A binder to this site on a DUF2790 domain-containing protein from Gammaproteobacteria faced a mixed chemical problem: strands bearing aliphatic and aromatic side chains lay beside a helix and loops that presented polar backbone and charged groups. A nanobody (VHH) was varied against this surface, each variant being made from the best design so far, called the template. All structures and binding effects were computed rather than measured, and may be mistaken.

Target sequence: MSLRYLPGLSLLLAATAQAATPVPVYHYGMPVDVARVLQLSEPASDTCEVVLASMVYVDSAGRQHSLQYLKLARVCTDRG

Starting nanobody: DVQLVESGGGLVQPGGSLRLSCAASGFISPRYVLGWFRQAPGKEREFIGAISWSNGFTYYEVSEKGRFTISRDNSKNTLYLQMNSLRPEDTAVYYCAANENGSLGIFYDYWGQGTLVTVSS

A model of the two together, with the target as the first chain:
């Protein structure tokens, strides 16, 4: 049992967790501290539908985050 | 600037219905999304649903199960919330809100003062 390479297993779990950690999806009431938006993106859609948009932002402590949130596709609101 | 004023709240018995109004004043562009929110005593504010101002496309949070209907009348600059089959747990302050970015549950820039709905026998 000197292969107590639990740190190695922890490293593997950390690597998979980092690769598998999903960007959180906003739900109302979730605390979100947005001081500055760096990037907004969304799937392209030719129909009026709900899409899952993404935001990369910096919080008031200077830390960068990503967040997904529901929005209406641009075609839903492009009528002027 | 958009200003929003809710009305139509009050006391209603369980099983009853109530229609809330949200009068908007100032400029409302076609890009606006208007939404309804509520906050029950001691609970966090929750999202009910939203409507696209230009074409009336509606989105509802799943928890409402079809009891609430959002509509608007662009000629009166008014958003509506029709609430049916009311239950005591629907007791809350109801808010309307607006944004120009298309967001459904986040990033609302303009908020009304709220109107109280009490569901009690």
């Amino acid at each position: 049992m000197s292969l107590r390479y639990l740190p190695g297993l922890s490293l593997l779990l950390a690597a998979t967790a980092q690769a598998a950690t999903p960007v959180p999806v906003y739900h109302y009431g979730m605390p979100v501290d947005v001081a500055r938006v760096l990037q907004l993106s969304e799937p392209a859609s030719d129909t009026c539908e709900v899409v899952l948009a993404s935001m990369v932002y910096v919080d008031s402590a200077g830390r960068q985050h990503s967040l997904q949130y529901l929005k209406l596709a641009r075609v839903c609101t492009d009528r002027g | 600037d958009v200003q929003l004023v809710e009305s139509g709240g009050g006391l209603v018995q369980p099983g009853g219905s109530l229609r809330l109004s949200c009068a908007a004043s100032g400029f409302i562009s076609p890009r606006y999304v208007l939404g309804w929110f509520r906050q029950a005593p001691g609970k966090e504010r929750e999202f009910i649903g939203a409507i696209s101002w230009s074409n009336g496309f509606t989105y509802y949070e799943v928890s409402e199960k079809g009891r609430f209907t959002i509509s608007r009348d662009n000629s009166k600059n008014t958003l509506y919330l029709q609430m049916n089959s009311l239950r005591p747990e629907d007791t809350a302050v109801y808010y309307c809100a607006a944004n120009e970015n298309g967001s459904l549950g986040i990033f609302y820039d303009y908020w009304g003062q709220g109107t109280l709905v009490t569901v009690s026998s």

Residues were numbered sequentially along each chain, not by an antibody convention. At the start, the binder's CDR3 lay along target strand residues Y69 to L72, CDR2 hydrogen-bonded to the backbone of target C76, CDR1 rested on target R79, and the framework covered target Y28.

For R31M in CDR1, the model returned essentially unaltered binding. Arginine and methionine alike only grazed target T77, suggesting that this side chain and its charge mattered little. The template was kept.

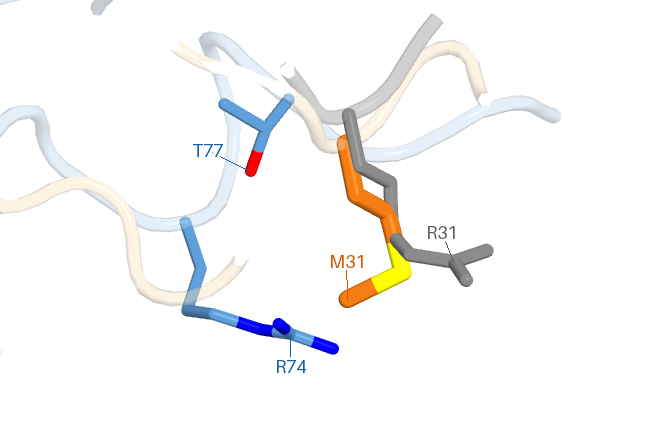
R31M beside target R74 and T77, with the old side chain in gray, the new one in orange and target residues in blue. These views use one predicted model apiece and draw its polar contacts as dashes; the text goes by what most predictions agree on, which may be fewer bonds.

With N55G in CDR2 and G105P in CDR3, predicted affinity decreased. Proline settled against target Y26, which glycine had merely brushed, but binder positions 55 and 52 lost their hydrogen bonds to the target C76 backbone. That polar loss may have outweighed the added packing, and neither swap was retained.

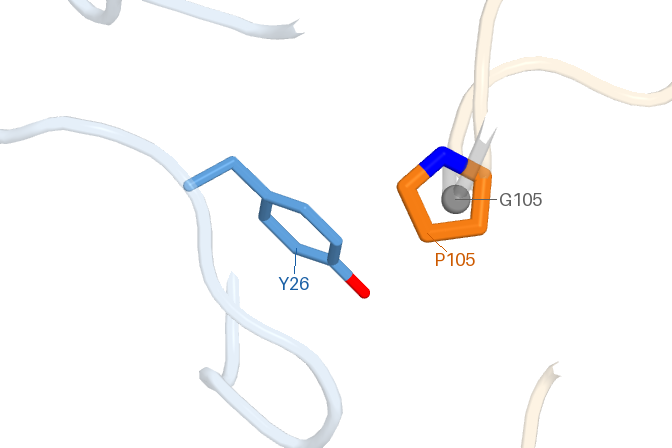
G105P beside target Y26.

Once P30Y in CDR1 and N55T in CDR2 were made, the modelled interaction was strengthened. Tyrosine lay against target R79, as proline had. Threonine kept the hydrogen bond to the target C76 backbone and also packed against that residue, as its combined hydroxyl and methyl groups allow. The hydrogen bond from binder S54 moved from the backbone of target C76 to that of T77. Neither swap could be credited alone, and both entered the template.

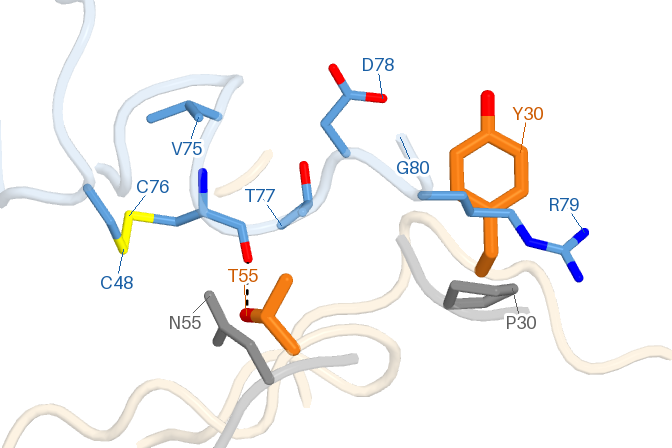
N55T and P30Y with target C48 and V75 to G80.

The F107L variant outperformed the template in predicted binding. Leucine in CDR3 met the same target residues as phenylalanine, M55 and Y69. Elsewhere, binder N101 gained hydrogen bonds to target Y69 and, through its own backbone, to K71, while framework F37 and F47 left target Y28. The smaller hydrophobic side chain perhaps let CDR3 sit better on the strand. L107 was carried forward.

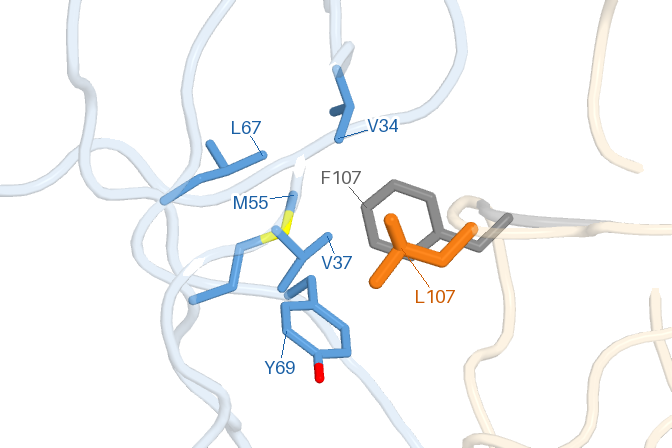
F107L among target V34, V37, M55, L67 and Y69.

For G102T with S103I, both in CDR3, the model indicated severely impaired binding. Binder G102 had paired backbone to backbone with target L72, and S103 had rested on target Y69. The variant could not be placed reliably and was dropped. Side chains branching close to the backbone might have crowded this pairing, but no new contacts were available to confirm it.

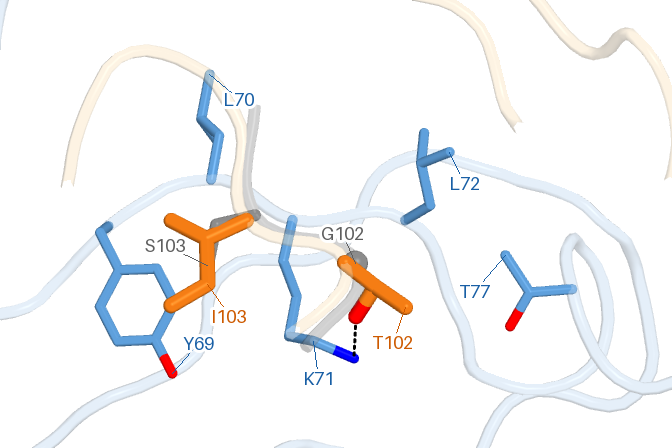
G102T and S103I with target Y69 to L72 and T77.

With S54R in CDR2 and G102Q in CDR3, expected affinity fell. Glutamine preserved the backbone pairing with target L72 and added packing on L72 and T77. Arginine bonded to the target backbone at C76 instead of T77, but brought its positive charge near target R79. Binder S52 and T55 lost their bonds to target C76, although binder R31 moved clear of the like charge of target R74. Repulsion and a disturbed CDR2 were plausible costs, and the template stood.

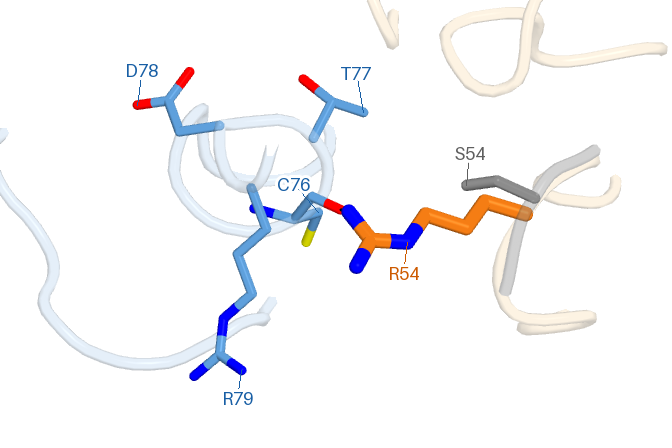
S54R beside target C76, T77, D78 and R79.

Once L34M was made in CDR1, the computed interaction remained much as in the template. Neither side chain made lasting contact with the target, consistent with a conservative swap away from the interface. Leucine was kept.

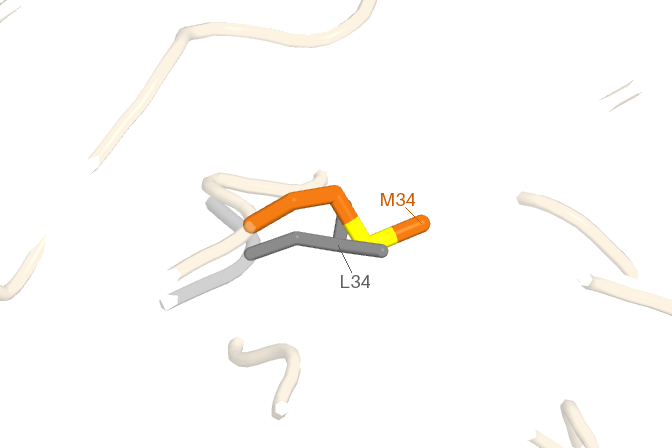
L34M, with no target residue near enough to be drawn.

The variant carrying F57Y in CDR2 and G105R in CDR3 paralleled the template in predicted binding. Either ring at position 57 covered target C48 and L72. Arginine packed against target Y26 in place of glycine's backbone hydrogen bond to it, and binder N101 lost its bond to target Y69. Gains and losses may have cancelled, and the pair was not adopted.

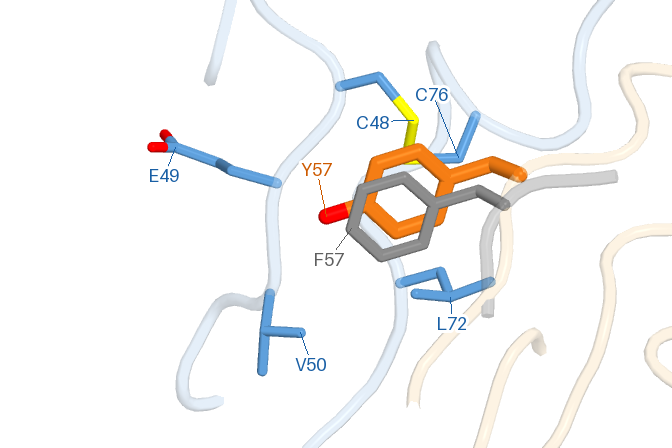
F57Y among target C48, E49, V50, L72 and C76.

Modelling of L104Y with I106M in CDR3 gave greatly impaired binding, with no dependable placement on the target. Binder L104 had nestled among target V50, L70, K71 and L72 while pairing with the L70 backbone, and I106 had contacted target Y26 and Y69. A longer, rigid phenol probably fitted the leucine's site poorly, though methionine may have contributed. Both swaps were discarded.

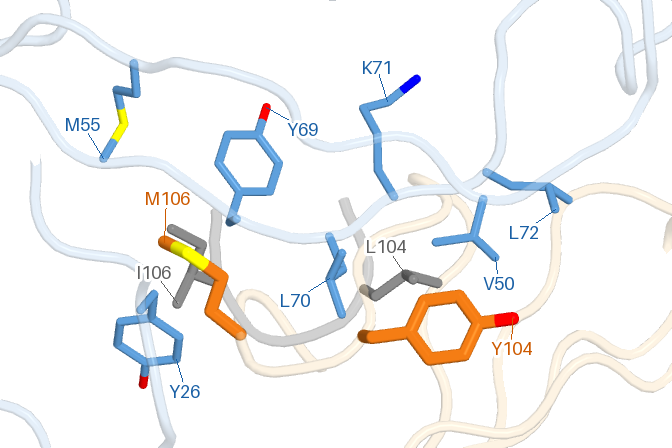
L104Y and I106M with target Y26, V50, M55 and Y69 to L72.

With F57D in CDR2 and L104Y in CDR3, predicted affinity dropped sharply, and no trustworthy complex emerged. Aspartate put a charge where a ring had covered target C48 and L72, while tyrosine again replaced the leucine seated on the target strands. The shared swap cast suspicion on Y104, although it was not tested alone. The template was unchanged.

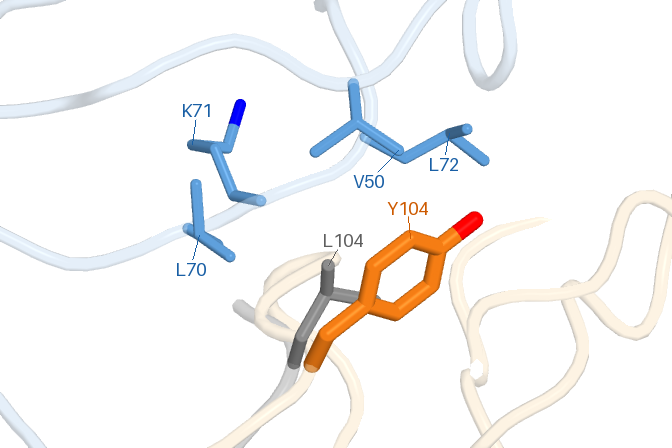
L104Y among target V50, L70, K71 and L72.

Once Y30Q in CDR1 and G102W in CDR3 were made, the modelled interaction was badly undermined. Tyrosine had spread over target T77, D78 and R79, whereas glutamine scarcely reached T77. Tryptophan kept the backbone pairing with target L72 and lay against K71, L72 and T77, but binder N101 lost its bonds to target Y69 and K71. The added bulk apparently did not repay these losses, and the variant was set aside.

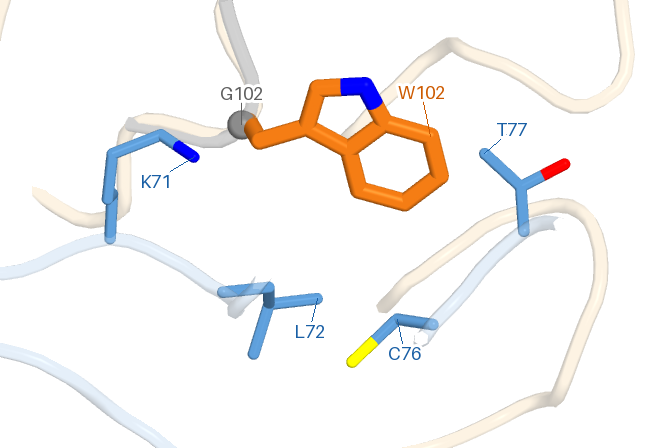
G102W beside target K71, L72, C76 and T77.

The variant combining N101I and G105R in CDR3 surpassed the template in predicted binding. Isoleucine gave up asparagine's hydrogen bond to target Y69, but reached target L40 and kept the backbone bond to K71. Arginine again exchanged a backbone bond to target Y26 for packing, and binder V33 came against target L72. Because G105R had earlier belonged to a neutral pair, the new hydrophobic contact of I101 was an attractive but unproven explanation. Both swaps joined the template.

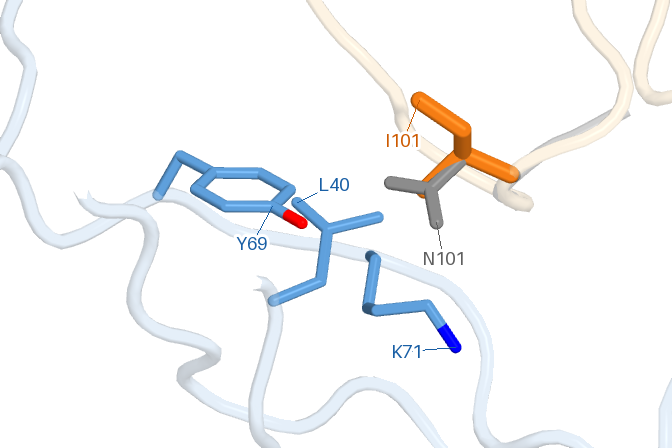
N101I beside target L40, Y69 and K71.

For Y59R in CDR2 with S103R in CDR3, the model reported much weaker binding. The arginines retained their predecessors' partners, target V50 and Y69 respectively, and binder I101 lost hold of target L40. These contacts hardly explained so large a decline, though partly burying charges against uncharged side chains may have been costly. Neither swap was kept.

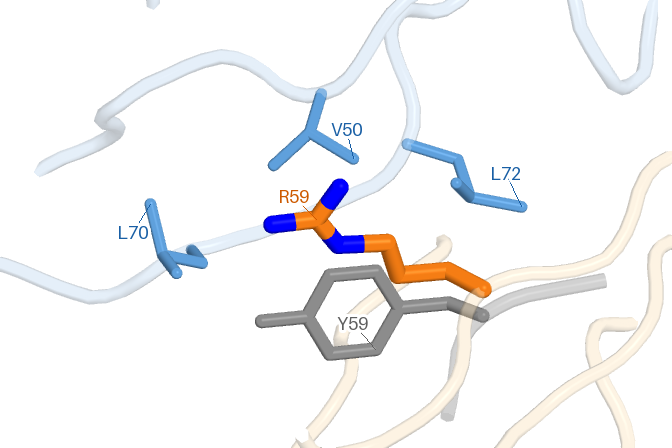
Y59R beside target V50, L70 and L72.

With Y30P and I101N, which restored starting residues in CDR1 and CDR3, computed affinity decreased. Proline only skimmed target T77, where tyrosine had lain on D78 and R79. Asparagine made just glancing contact with target L40 and K71, and binder V33 parted from target L72. This supported a role for packing by Y30, I101 or both, and both stayed in the template.

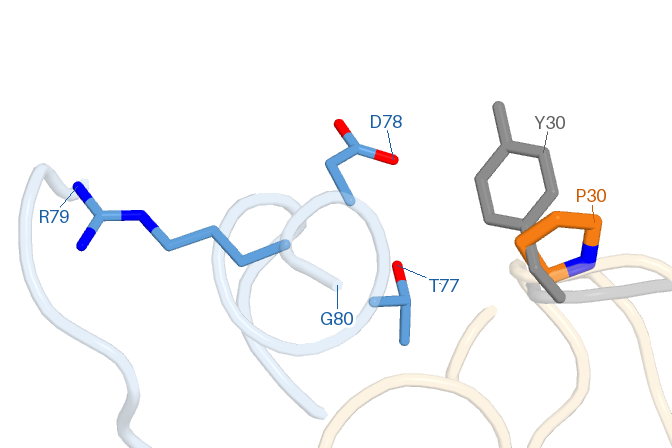
Y30P beside target T77, D78, R79 and G80.

Once Y30Q in CDR1 and F57Y in CDR2 were made, the predicted interaction was weakened. Glutamine forfeited the packing on target D78 and R79 and barely met T77. Y57 maintained contact with target C48 and L72 and extended it to C76. Since F57Y had been tolerated in an earlier pair, loss of the ring at position 30 seemed the likelier cause. The template was retained.

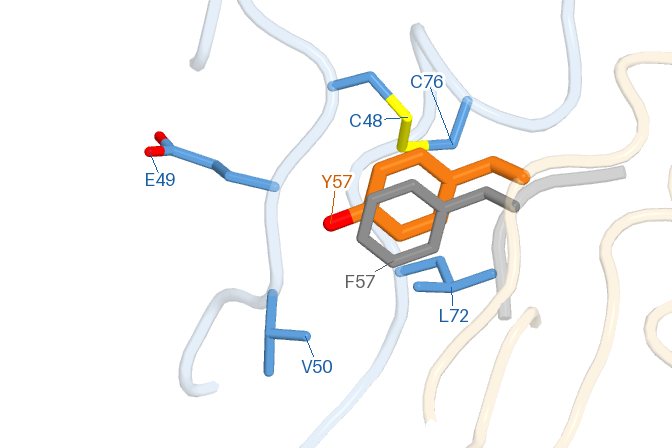
F57Y with target C48, E49, V50, L72 and C76.

The S54N variant underperformed the template in modelled binding. In this template, the CDR2 serine only lightly touched target C76 and T77, and asparagine did likewise while also brushing R79. However, neighbouring binder T55 lost its hydrogen bond to the target C76 backbone. A residue with little contact of its own may therefore have mattered by letting its neighbour sit properly. Serine was kept.

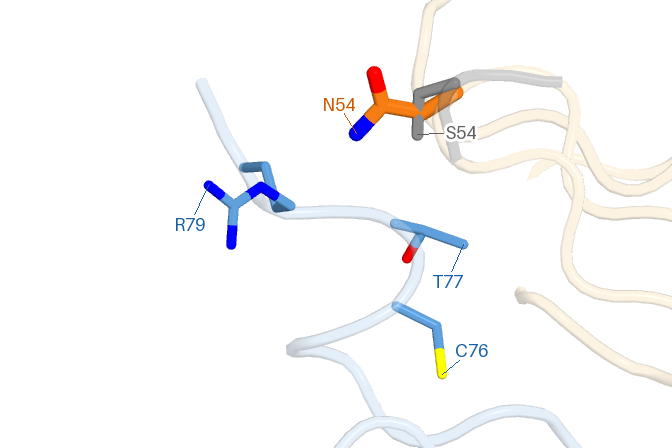
S54N beside target C76, T77 and R79.

For G102W alone in CDR3, the model gave drastically impaired binding. Glycine had paired with the target L72 backbone, whereas the variant had no reliable bound arrangement and was rejected. Here the loss could be assigned to position 102 itself. Glycine's small size or backbone freedom presumably suited the close approach to the target strand.

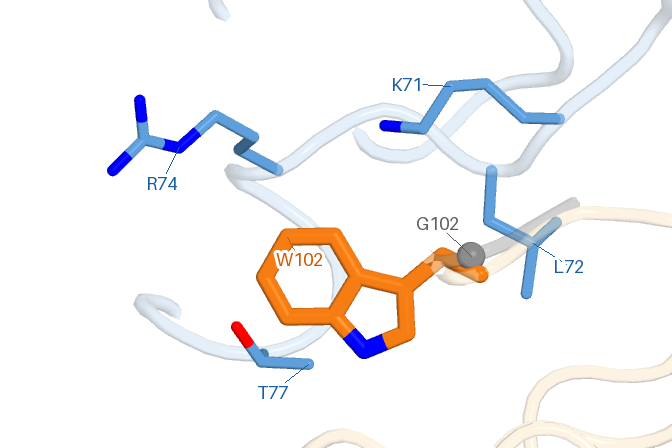
G102W with target K71, L72, R74 and T77.

With F57M in CDR2 and G102I in CDR3, expected affinity fell steeply. Binder F57 had covered target C48 and L72, and G102 had bonded to the L72 backbone, but their replacements could not be positioned with confidence. Given the other swaps at position 102, losing glycine could have sufficed, leaving the effect of methionine unresolved. Neither swap was adopted.

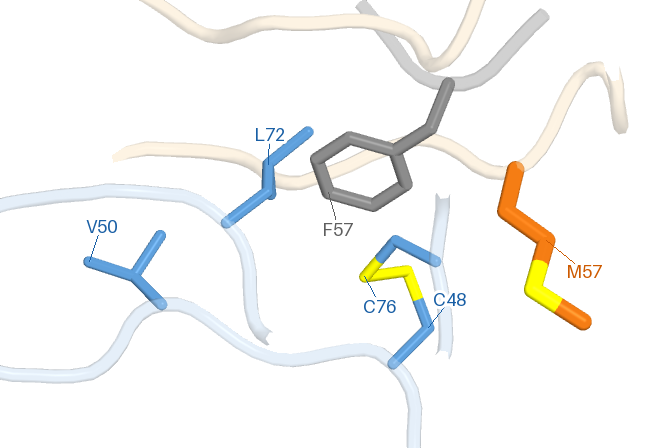
F57M among target C48, V50, L72 and C76.

The best design overall carried P30Y, N55T, N101I, G105R and F107L. It was predicted to bind far better than the starting nanobody, and its interface was modelled with confidence.

Final nanobody: DVQLVESGGGLVQPGGSLRLSCAASGFISYRYVLGWFRQAPGKEREFIGAISWSTGFTYYEVSEKGRFTISRDNSKNTLYLQMNSLRPEDTAVYYCAANEIGSLRILYDYWGQGTLVTVSS

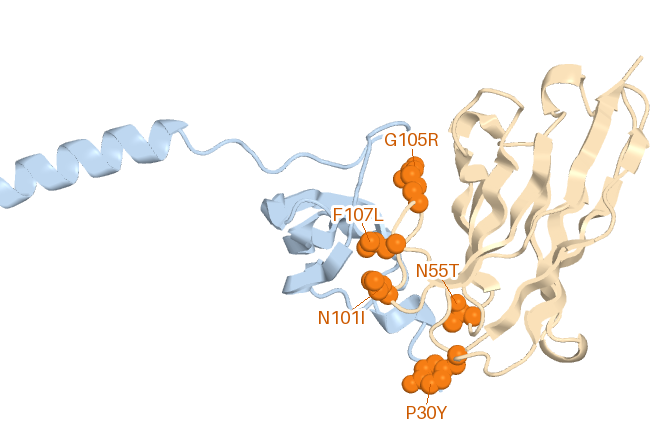
The final complex, with the target in pale blue, the binder in pale orange and side chains differing from the start as orange spheres.

Taken together, the predictions favored a CDR3 paired closely with the target strand, with glycine at binder position 102 against target L72 and leucine at 104 against target V50 and L70 to L72. Around this core they favored aliphatic side chains: I101 on target L40, I106 on target Y26 and Y69, and leucine rather than phenylalanine at 107, on target V34, M55 and Y69. Arginine was accommodated at 105, against target Y26. In CDR2, the preferred design had small hydroxyl-bearing residues at 52, 54 and 55 around the target C76 backbone, and aromatic rings at 57 and 59 over target C48, L72 and V50. In CDR1, it had tyrosine at 30, on target D78 and R79.

The predictions disfavored every variant that replaced binder G102, as well as those that enlarged S54. On the less certain evidence of paired swaps, they also argued against tyrosine at 104, larger residues at 103, charges at 57 or 59, glycine at 55 and removal of the ring at 30.